The site on UPF0235 protein HN424_03035, from the Parcubacteria group, poses a mixed chemical problem. It joins the end of a helix, neighbouring strands and a tail rich in proline and glycine, so an antibody must accommodate charges, nonpolar patches and exposed backbone together. All structures and binding outcomes here are computed predictions, not measurements.

Target: MKKVIVAVVPKSTQQKVEWISSSEAKVWVHAAPEKGKANAEVCELLAKELGLKKRQVNISAGESSKKKIVAISPPFEGGD

Starting antibody Fv: VH: EVQLVQSGAEVKEPGSSVKVSCKASGGTFSKLAISWVRQAPGQGLEWMGVIDLKDGTTNYAQKFQGRVTITADESTTTVYMELSSLRSDDTALYYCARALKRSSKEPGGLSALDPWGQGTLVTVSS VL: AIRMTQSPSSLSASVGDRVTITCRASQSIKLHLNWYQQKPGKAPKVLIYGADWLFSGVPSRFSGSGSGTDFTLTISRLQPEDFATYYCQQVYGSELSFGGGTKVEIK

The two are predicted to dock like this:
Amino acid sequence: MKKVIVAVVPKSTQQKVEWISSSEAKVWVHAAPEKGKANAEVCELLAKELGLKKRQVNISAGESSKKKIVAISPPFEGGD
Amino acid sequence: EVQLVQSGAEVKEPGSSVKVSCKASGGTFSKLAISWVRQAPGQGLEWMGVIDLKDGTTNYAQKFQGRVTITADESTTTVYMELSSLRSDDTALYYCARALKRSSKEPGGLSALDPWGQGTLVTVSS
Amino acid sequence: AIRMTQSPSSLSASVGDRVTITCRASQSIKLHLNWYQQKPGKAPKVLIYGADWLFSGVPSRFSGSGSGTDFTLTISRLQPEDFATYYCQQVYGSELSFGGGTKVEIK
């Protein structure tokens, strides 16, 4: 399990992930911040970025904050 | 547990071709992706290409495009790498290795190489 | 293809030392960087994938860092069994590539 600090920019005209380090990113999403829409889009973009399934990327803290902790399950657990 | 066993050493004439086999055991063959990597004596690692066994899709390094062909035989769970128009600077240890897949088909969807075969020495006489 | 420049090409260190090896990509590869260890006469073994994820069974004295173009492999307390050549590999593009390697010699 890897934790990434994510700064979210909602209501953006673009969808973008910018890595500040291997554990910190800034993410631009189209969605508005309310009702978990921005959070869902953040997880979706990070999953796509890392080549993971959506269920492997979850908000673990800061769900209503501009800075969130995102928990990421490793792609090779169980390897077979 | 996936294991990869390669064919034995070969000595080849310039201008000829070599076909190295890589037999996979363990796991489900059609779910594997197999990369080929070579290492000239005393030199570093050089990626040659990959086959995704789910659909037979291949990608080759530009340096080897037109000279390398990677194929598979599901009935024998064996992957082959054929390199044509051999030159003396093709002398190297040739490895197959399983490319671990990510859950996405995006570019860069292949990740680490594990496990590796034992290597096959191909010597091209000068 | 994306060129990977690895430095130093070789180094000597004592048991217990902190060792740092760097890898630079010719363009951003985001986090798509692996590290391998190869001992003489043996196939390489993966140490780290995705820039900083430790592969199963790899000792915790190995760690990775970096993103974009600049990446680092660190061995926090070098052990005698860590004598080897280390390679980075980018897996961002469809054409994969390795760095030139770093040979680590134990004094």

Numbering is sequential along each chain. Antibody residues are marked VH or VL, and unmarked residues are the target's.

## Round 1: VH 28 and 102

With VH Thr28→Ser and VH Arg102→Asn, the modelled interface improves. VH 28 in CDR-H1 makes no steady contact either way. In CDR-H3, the arginine hydrogen-bonds to the Leu50 backbone and rests on Gly51; the asparagine bonds to the Gly51 backbone and also reaches Leu52. VH Leu110 gains Pro75. The shorter side chain may seat the loop better, though its effect is not isolated. Both changes carry forward.

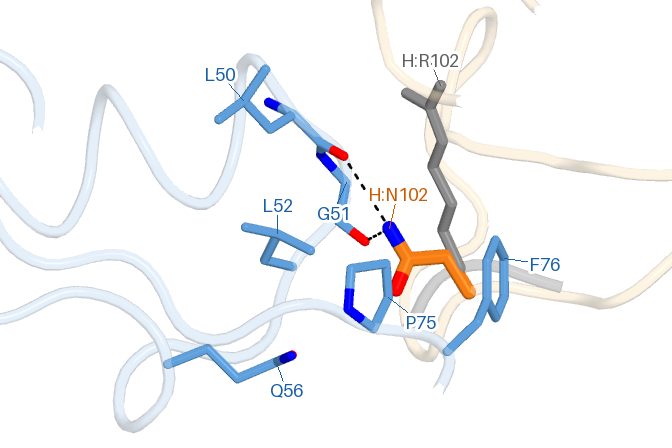
VH Arg102→Asn near Leu50, Gly51 and Leu52, with the old side chain gray, the new one orange and target residues blue. In every panel, a dashed line is a polar contact in that particular model; some don't hold up in repeat predictions, and the text doesn't count them.

## Round 2: VH 103 and VL 49

The modelled interface deteriorates with VH Ser103→Tyr and VL Tyr49→Trp. In the running best, the serine lies against Lys53, while the framework tyrosine covers Pro75 and Phe76 and hydrogen-bonds to the Phe76 backbone. The variant cannot be placed reliably, so crowding by the larger rings is only a guess.

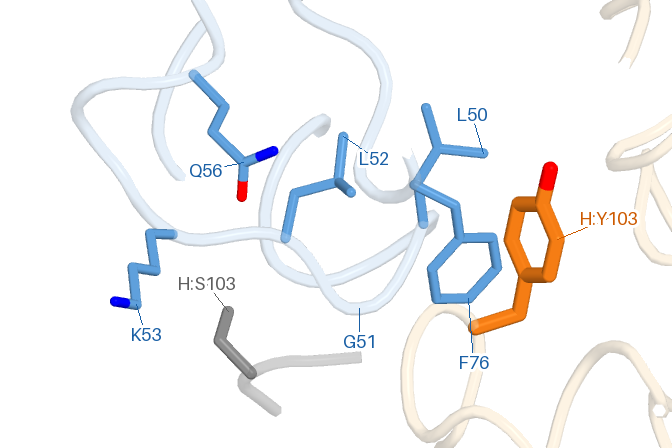
VH Ser103→Tyr near Lys53 and Gln56, overlaid on the earlier pose.

## Round 3: VH 103 and VL 52

VH Ser103→Arg with VL Asp52→Gly leaves the modelled interface about level. VH 103 adds a backbone hydrogen bond with Lys53, and VH Leu110 adds one with Leu50. In CDR-L2, however, glycine gives up the salt bridge to Lys2 and the hydrogen bond to Ser22, and VL Trp53 loses Pro74 and Pro75. Gains and losses plausibly cancel, and the running best stands.

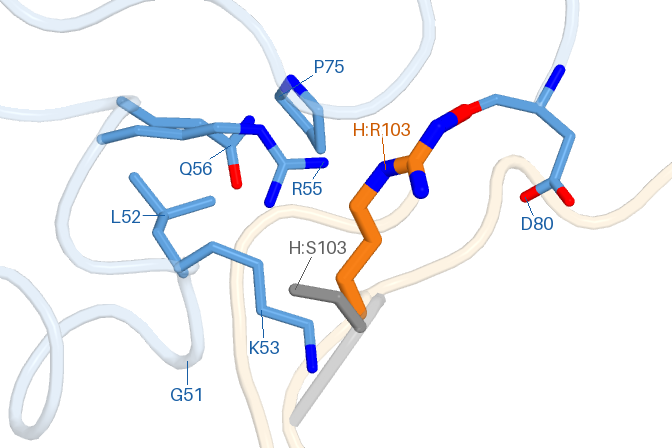
VH Ser103→Arg near Lys53, Arg55 and Gln56.

## Round 4: VH 102 and VL 49

After VH Asn102→Leu and VL Tyr49→Phe, the modelled interface deteriorates. Both changes remove polar groups from residues that hydrogen-bond to target backbone, at Gly51 and Phe76 respectively. Those bonds may matter, but the new pose is too uncertain to tell.

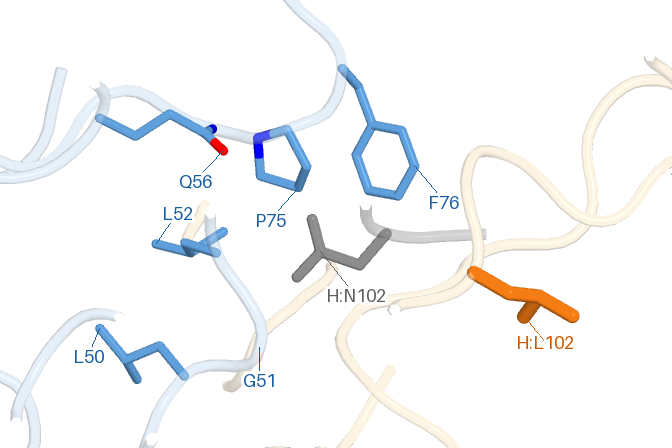
VH Asn102→Leu beside Gly51 and Leu52.

## Round 5: VH 100 and VL 55

Pairing VH Leu100→Thr with VL Phe55→Leu makes the modelled interface deteriorate. Both original residues, in CDR-H3 and CDR-L2, lie against Phe76, and VL Phe55 also meets Gly78. No dependable pose emerges; the changes may disturb the nonpolar cover around that ring.

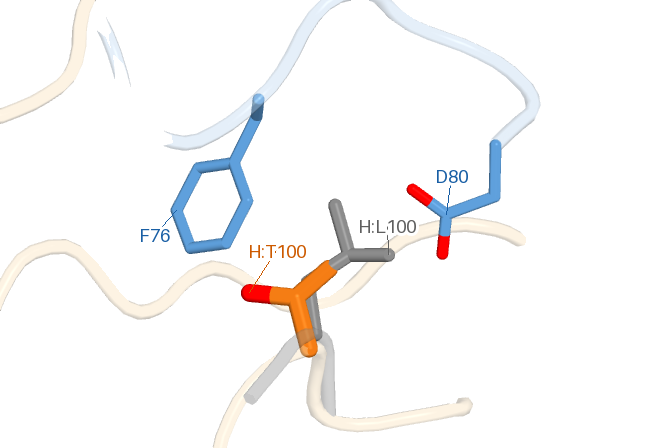
VH Leu100→Thr near Phe76 and Asp80, superposed on the earlier pose.

## Round 6: VH 100, VH 104 and VL 53

VH Leu100→Ile, VH Ser104→His and VL Trp53→Gln come together, and the modelled interface deteriorates sharply. The VH residues meet Phe76 and Gly51 in the running best, while the tryptophan spans Lys2, Ile72, Pro74 and Pro75. Glutamine offers no such broad ring face, making it a natural suspect, but three changes and an unresolved pose prevent a verdict.

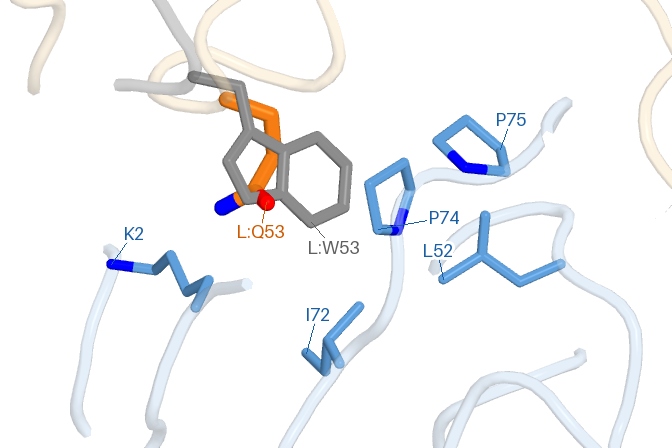
VL Trp53→Gln among Lys2, Ile72, Pro74 and Pro75.

## Round 7: VH 100 and VL 50

The modelled interface deteriorates under VH Leu100→Ile and VL Gly50→Asn. Isoleucine alters the shape offered to Phe76, and asparagine adds a side chain where CDR-L2 only grazes Lys2. Either could spoil the fit, and the prediction does not settle on a placement.

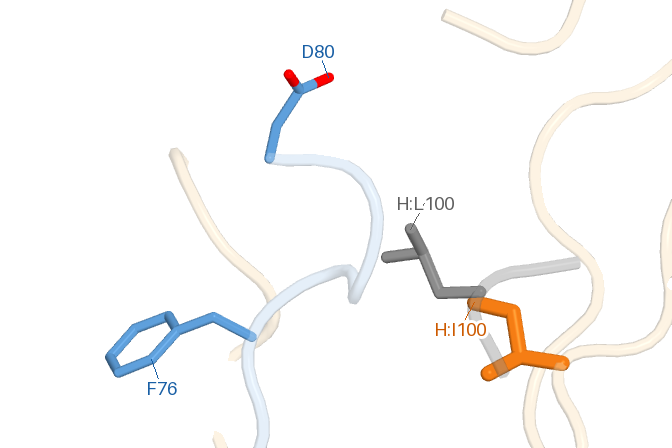
VH Leu100→Ile near Phe76 and Asp80.

## Round 8: VL 30 and 31

With VL Lys30→Arg and VL Leu31→Thr in CDR-L1, the modelled interface deteriorates markedly. The lysine forms a salt bridge with Glu49, and the leucine sits on Trp19 and Ser22. Arginine preserves the charge, whereas threonine brings a hydroxyl to an aromatic patch. That seems the likelier cost, although the variant's contacts are uncertain.

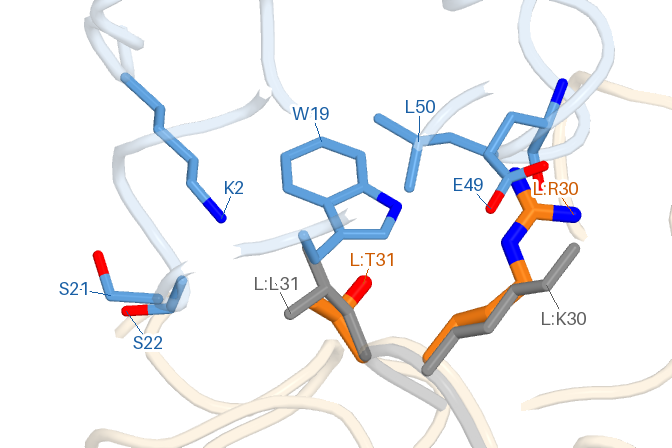
VL Lys30→Arg and VL Leu31→Thr near Trp19, Ser22 and Glu49, laid over the earlier pose.

## Round 9: VH 100 and VL 31

VH Leu100→Phe and VL Leu31→Phe bring a large deterioration in the modelled interface. The leucines face Phe76 and Trp19 respectively, but offering aromatic partners yields no trustworthy pose. One or both spaces may be unable to accept a rigid ring.

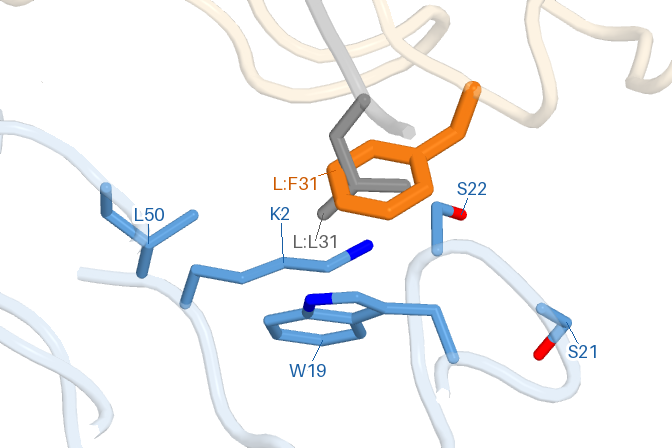
VL Leu31→Phe beside Trp19 and Ser22.

## Round 10: VH 102, VH 109 and VL 49

Under VH Asn102→Arg, VH Gly109→Ser and VL Tyr49→Leu, the modelled interface deteriorates. This undoes the asparagine that bonds to Gly51, adds a hydroxyl where CDR-H3 brushes Leu50 and Gly51, and removes the ring over Pro75 and Phe76. The pose is unclear, though every replacement of VL Tyr49 so far accompanies a setback.

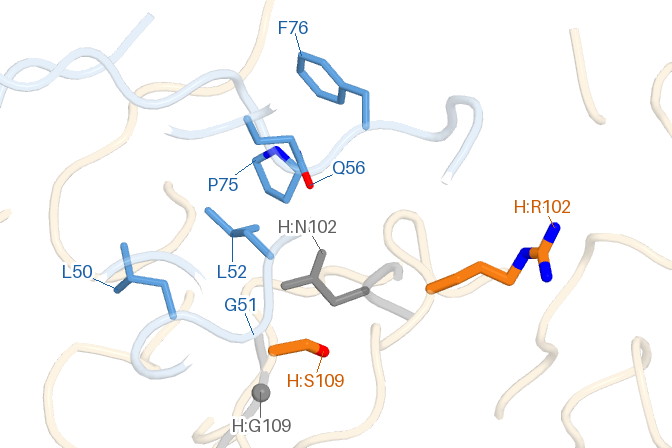
VH Asn102→Arg and VH Gly109→Ser near Leu50, Gly51 and Leu52.

## Round 11: VH 109, VH 112 and VL 31

The modelled interface improves with VH Gly109→Ala, VH Ala112→Trp and VL Leu31→Ile. The alanine settles against Leu50 and makes a main-chain hydrogen bond with Glu49. The tryptophan reaches Pro75 and Glu77, where its predecessor only skims Phe76, and the isoleucine keeps Trp19 and Ser22.

The pose also shifts. VH Arg98, VH Lys101 and VH Leu110 gain hydrogen bonds to the backbone of Gly78, Gly51 and Leu50 respectively. VH Leu100 loses Phe76, VH Asn102 its Gly51 bond, and VH Ser103 its Lys53 contact. The benefit probably reflects this whole reseating, and all three changes join the running best.

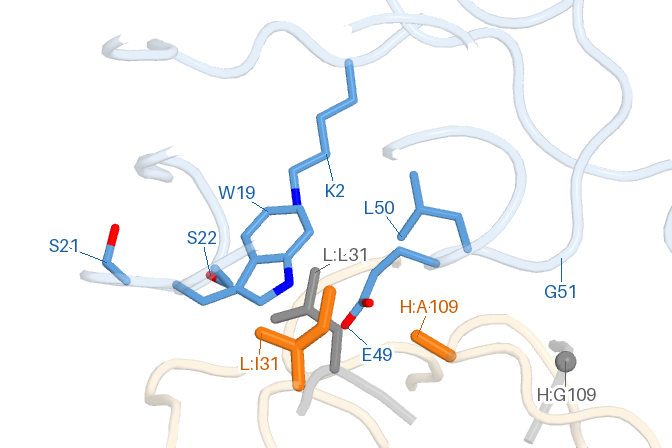
VL Leu31→Ile and VH Gly109→Ala near Trp19, Ser22, Glu49 and Leu50.

## Round 12: VH 107 and VL 52

VH Pro107→Leu plus VL Asp52→Arg makes the modelled interface deteriorate severely. The proline has no steady contact but may shape CDR-H3. The aspartate pairs with Lys2 and bonds to Ser22. Since glycine here is tolerated in round 3, arginine's bulk or repulsion from Lys2 is a likelier problem than the lost bridge alone, though no reliable pose confirms it.

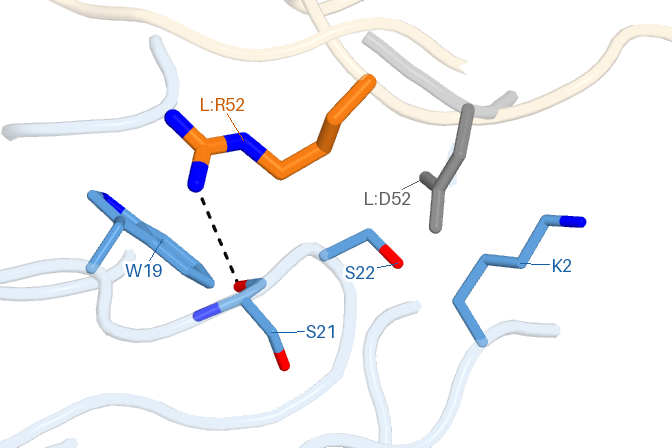
VL Asp52→Arg near Lys2 and Ser22.

## Round 13: VL 30 and 51

Following VL Lys30→Arg and VL Ala51→Thr, the modelled interface improves. Arginine keeps the Glu49 salt bridge and lies against that residue, where lysine leans on Trp19. In CDR-L2, threonine turns a glancing contact with Ser22 into firmer packing. Both are kept, and arginine's acceptance here strengthens the suspicion against VL Thr31 in round 8.

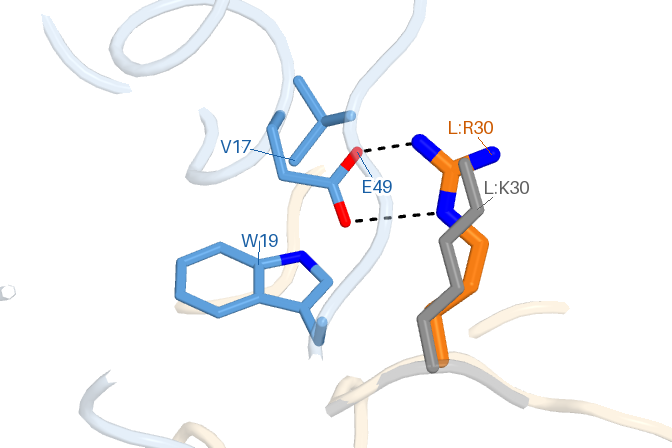
VL Lys30→Arg near Trp19 and Glu49.

## Round 14: VH 110 and VL 31

The modelled interface deteriorates steeply with VH Leu110→Phe and VL Ile31→Glu. The leucine nestles among Leu50, Leu52 and Pro75 while pairing its backbone with Leu50, and a ring may not fit there. Glutamate would put a charge against Trp19. With the placement in doubt, either could be responsible.

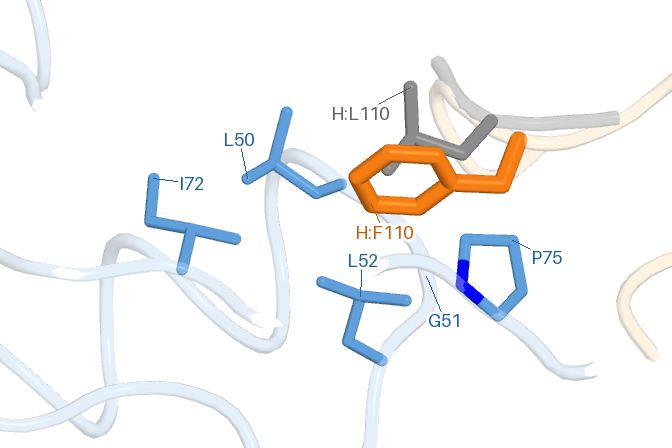
VH Leu110→Phe among Leu50, Leu52 and Pro75, overlaid on the earlier pose.

## Round 15: VH 108 and VL 31

With VH Gly108→Thr and VL Ile31→Val, the modelled interface improves. Glycine only brushes the stretch from Lys48 to Gly51, whereas threonine rests on Leu50 and Gly51, plausibly filling spare room at the helix end. Valine retains Trp19 and Ser22, while VH Leu100 loses contact with Pro75. Both changes carry forward.

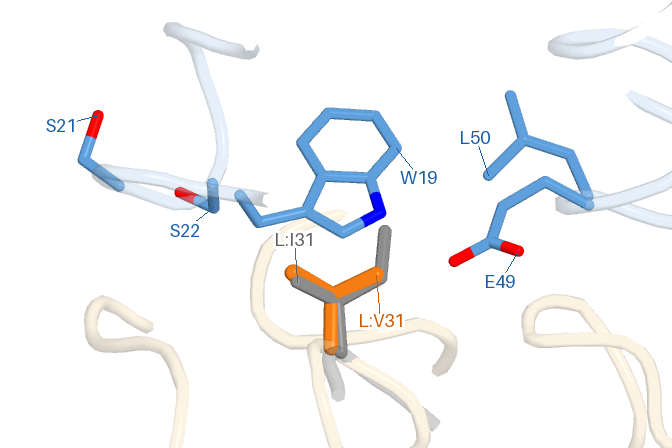
VL Ile31→Val beside Trp19 and Ser22.

## Round 16: VH 100 and 108

VH Leu100→Tyr and VH Thr108→Gly cause the modelled interface to deteriorate. The tyrosine meets Pro75 instead of Gly79, and glycine again only skims the helix end. VH Arg98 and VH Asn102 gain bonds to the Gly79 and Gly51 backbone, but VL Ser56 loses a hydrogen bond to Glu77 and VL Gly66 its backbone pairing with Ser22. The trade appears unfavorable, and neither change is kept.

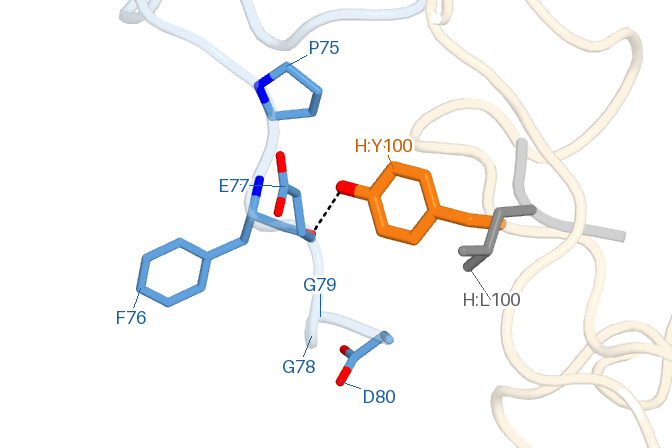
VH Leu100→Tyr near Pro75, Phe76 and Gly79.

## What the target wants

The best design overall comes from round 15, with a confidently modelled interface that is far better than the starting one. It carries VH Ser28, Asn102, Thr108, Ala109 and Trp112, and VL Arg30, Val31 and Thr51.

Final design: VH: EVQLVQSGAEVKEPGSSVKVSCKASGGSFSKLAISWVRQAPGQGLEWMGVIDLKDGTTNYAQKFQGRVTITADESTTTVYMELSSLRSDDTALYYCARALKNSSKEPTALSWLDPWGQGTLVTVSS VL: AIRMTQSPSSLSASVGDRVTITCRASQSIRVHLNWYQQKPGKAPKVLIYGTDWLFSGVPSRFSGSGSGTDFTLTISRLQPEDFATYYCQQVYGSELSFGGGTKVEIK

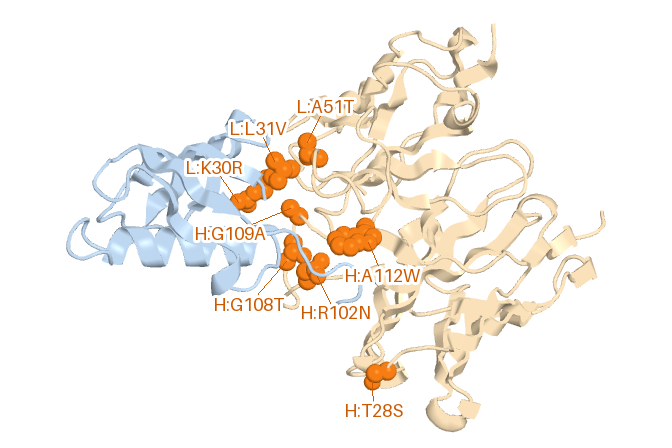
The final complex, with the target pale blue, the antibody pale orange and changed side chains as orange spheres.

The predictions favor a CDR-H3 that hugs the helix end, with compact side chains at VH 102, 108 and 109, leucine at VH 110, and backbone hydrogen bonds from VH 109 and 110 to Glu49 and Leu50. Around Pro75 they favor aromatic faces from VH Trp112, VL Tyr49 and VL Trp53, with VH Arg98 and VL Ser56 bonding to the tail beyond. Trp19 and Ser22 suit an aliphatic VL 31, supported by VL Thr51. Charges are best matched, with a positive VL 30 for Glu49 and aspartate at VL 52 for Lys2.

The predictions disfavor polar or aromatic residues at VL 31, arginine at VL 52, phenylalanine at VH 110, and the replacements tried for VH Leu100, VL Tyr49 and VL Trp53. Because every round combines changes, these preferences remain inferences.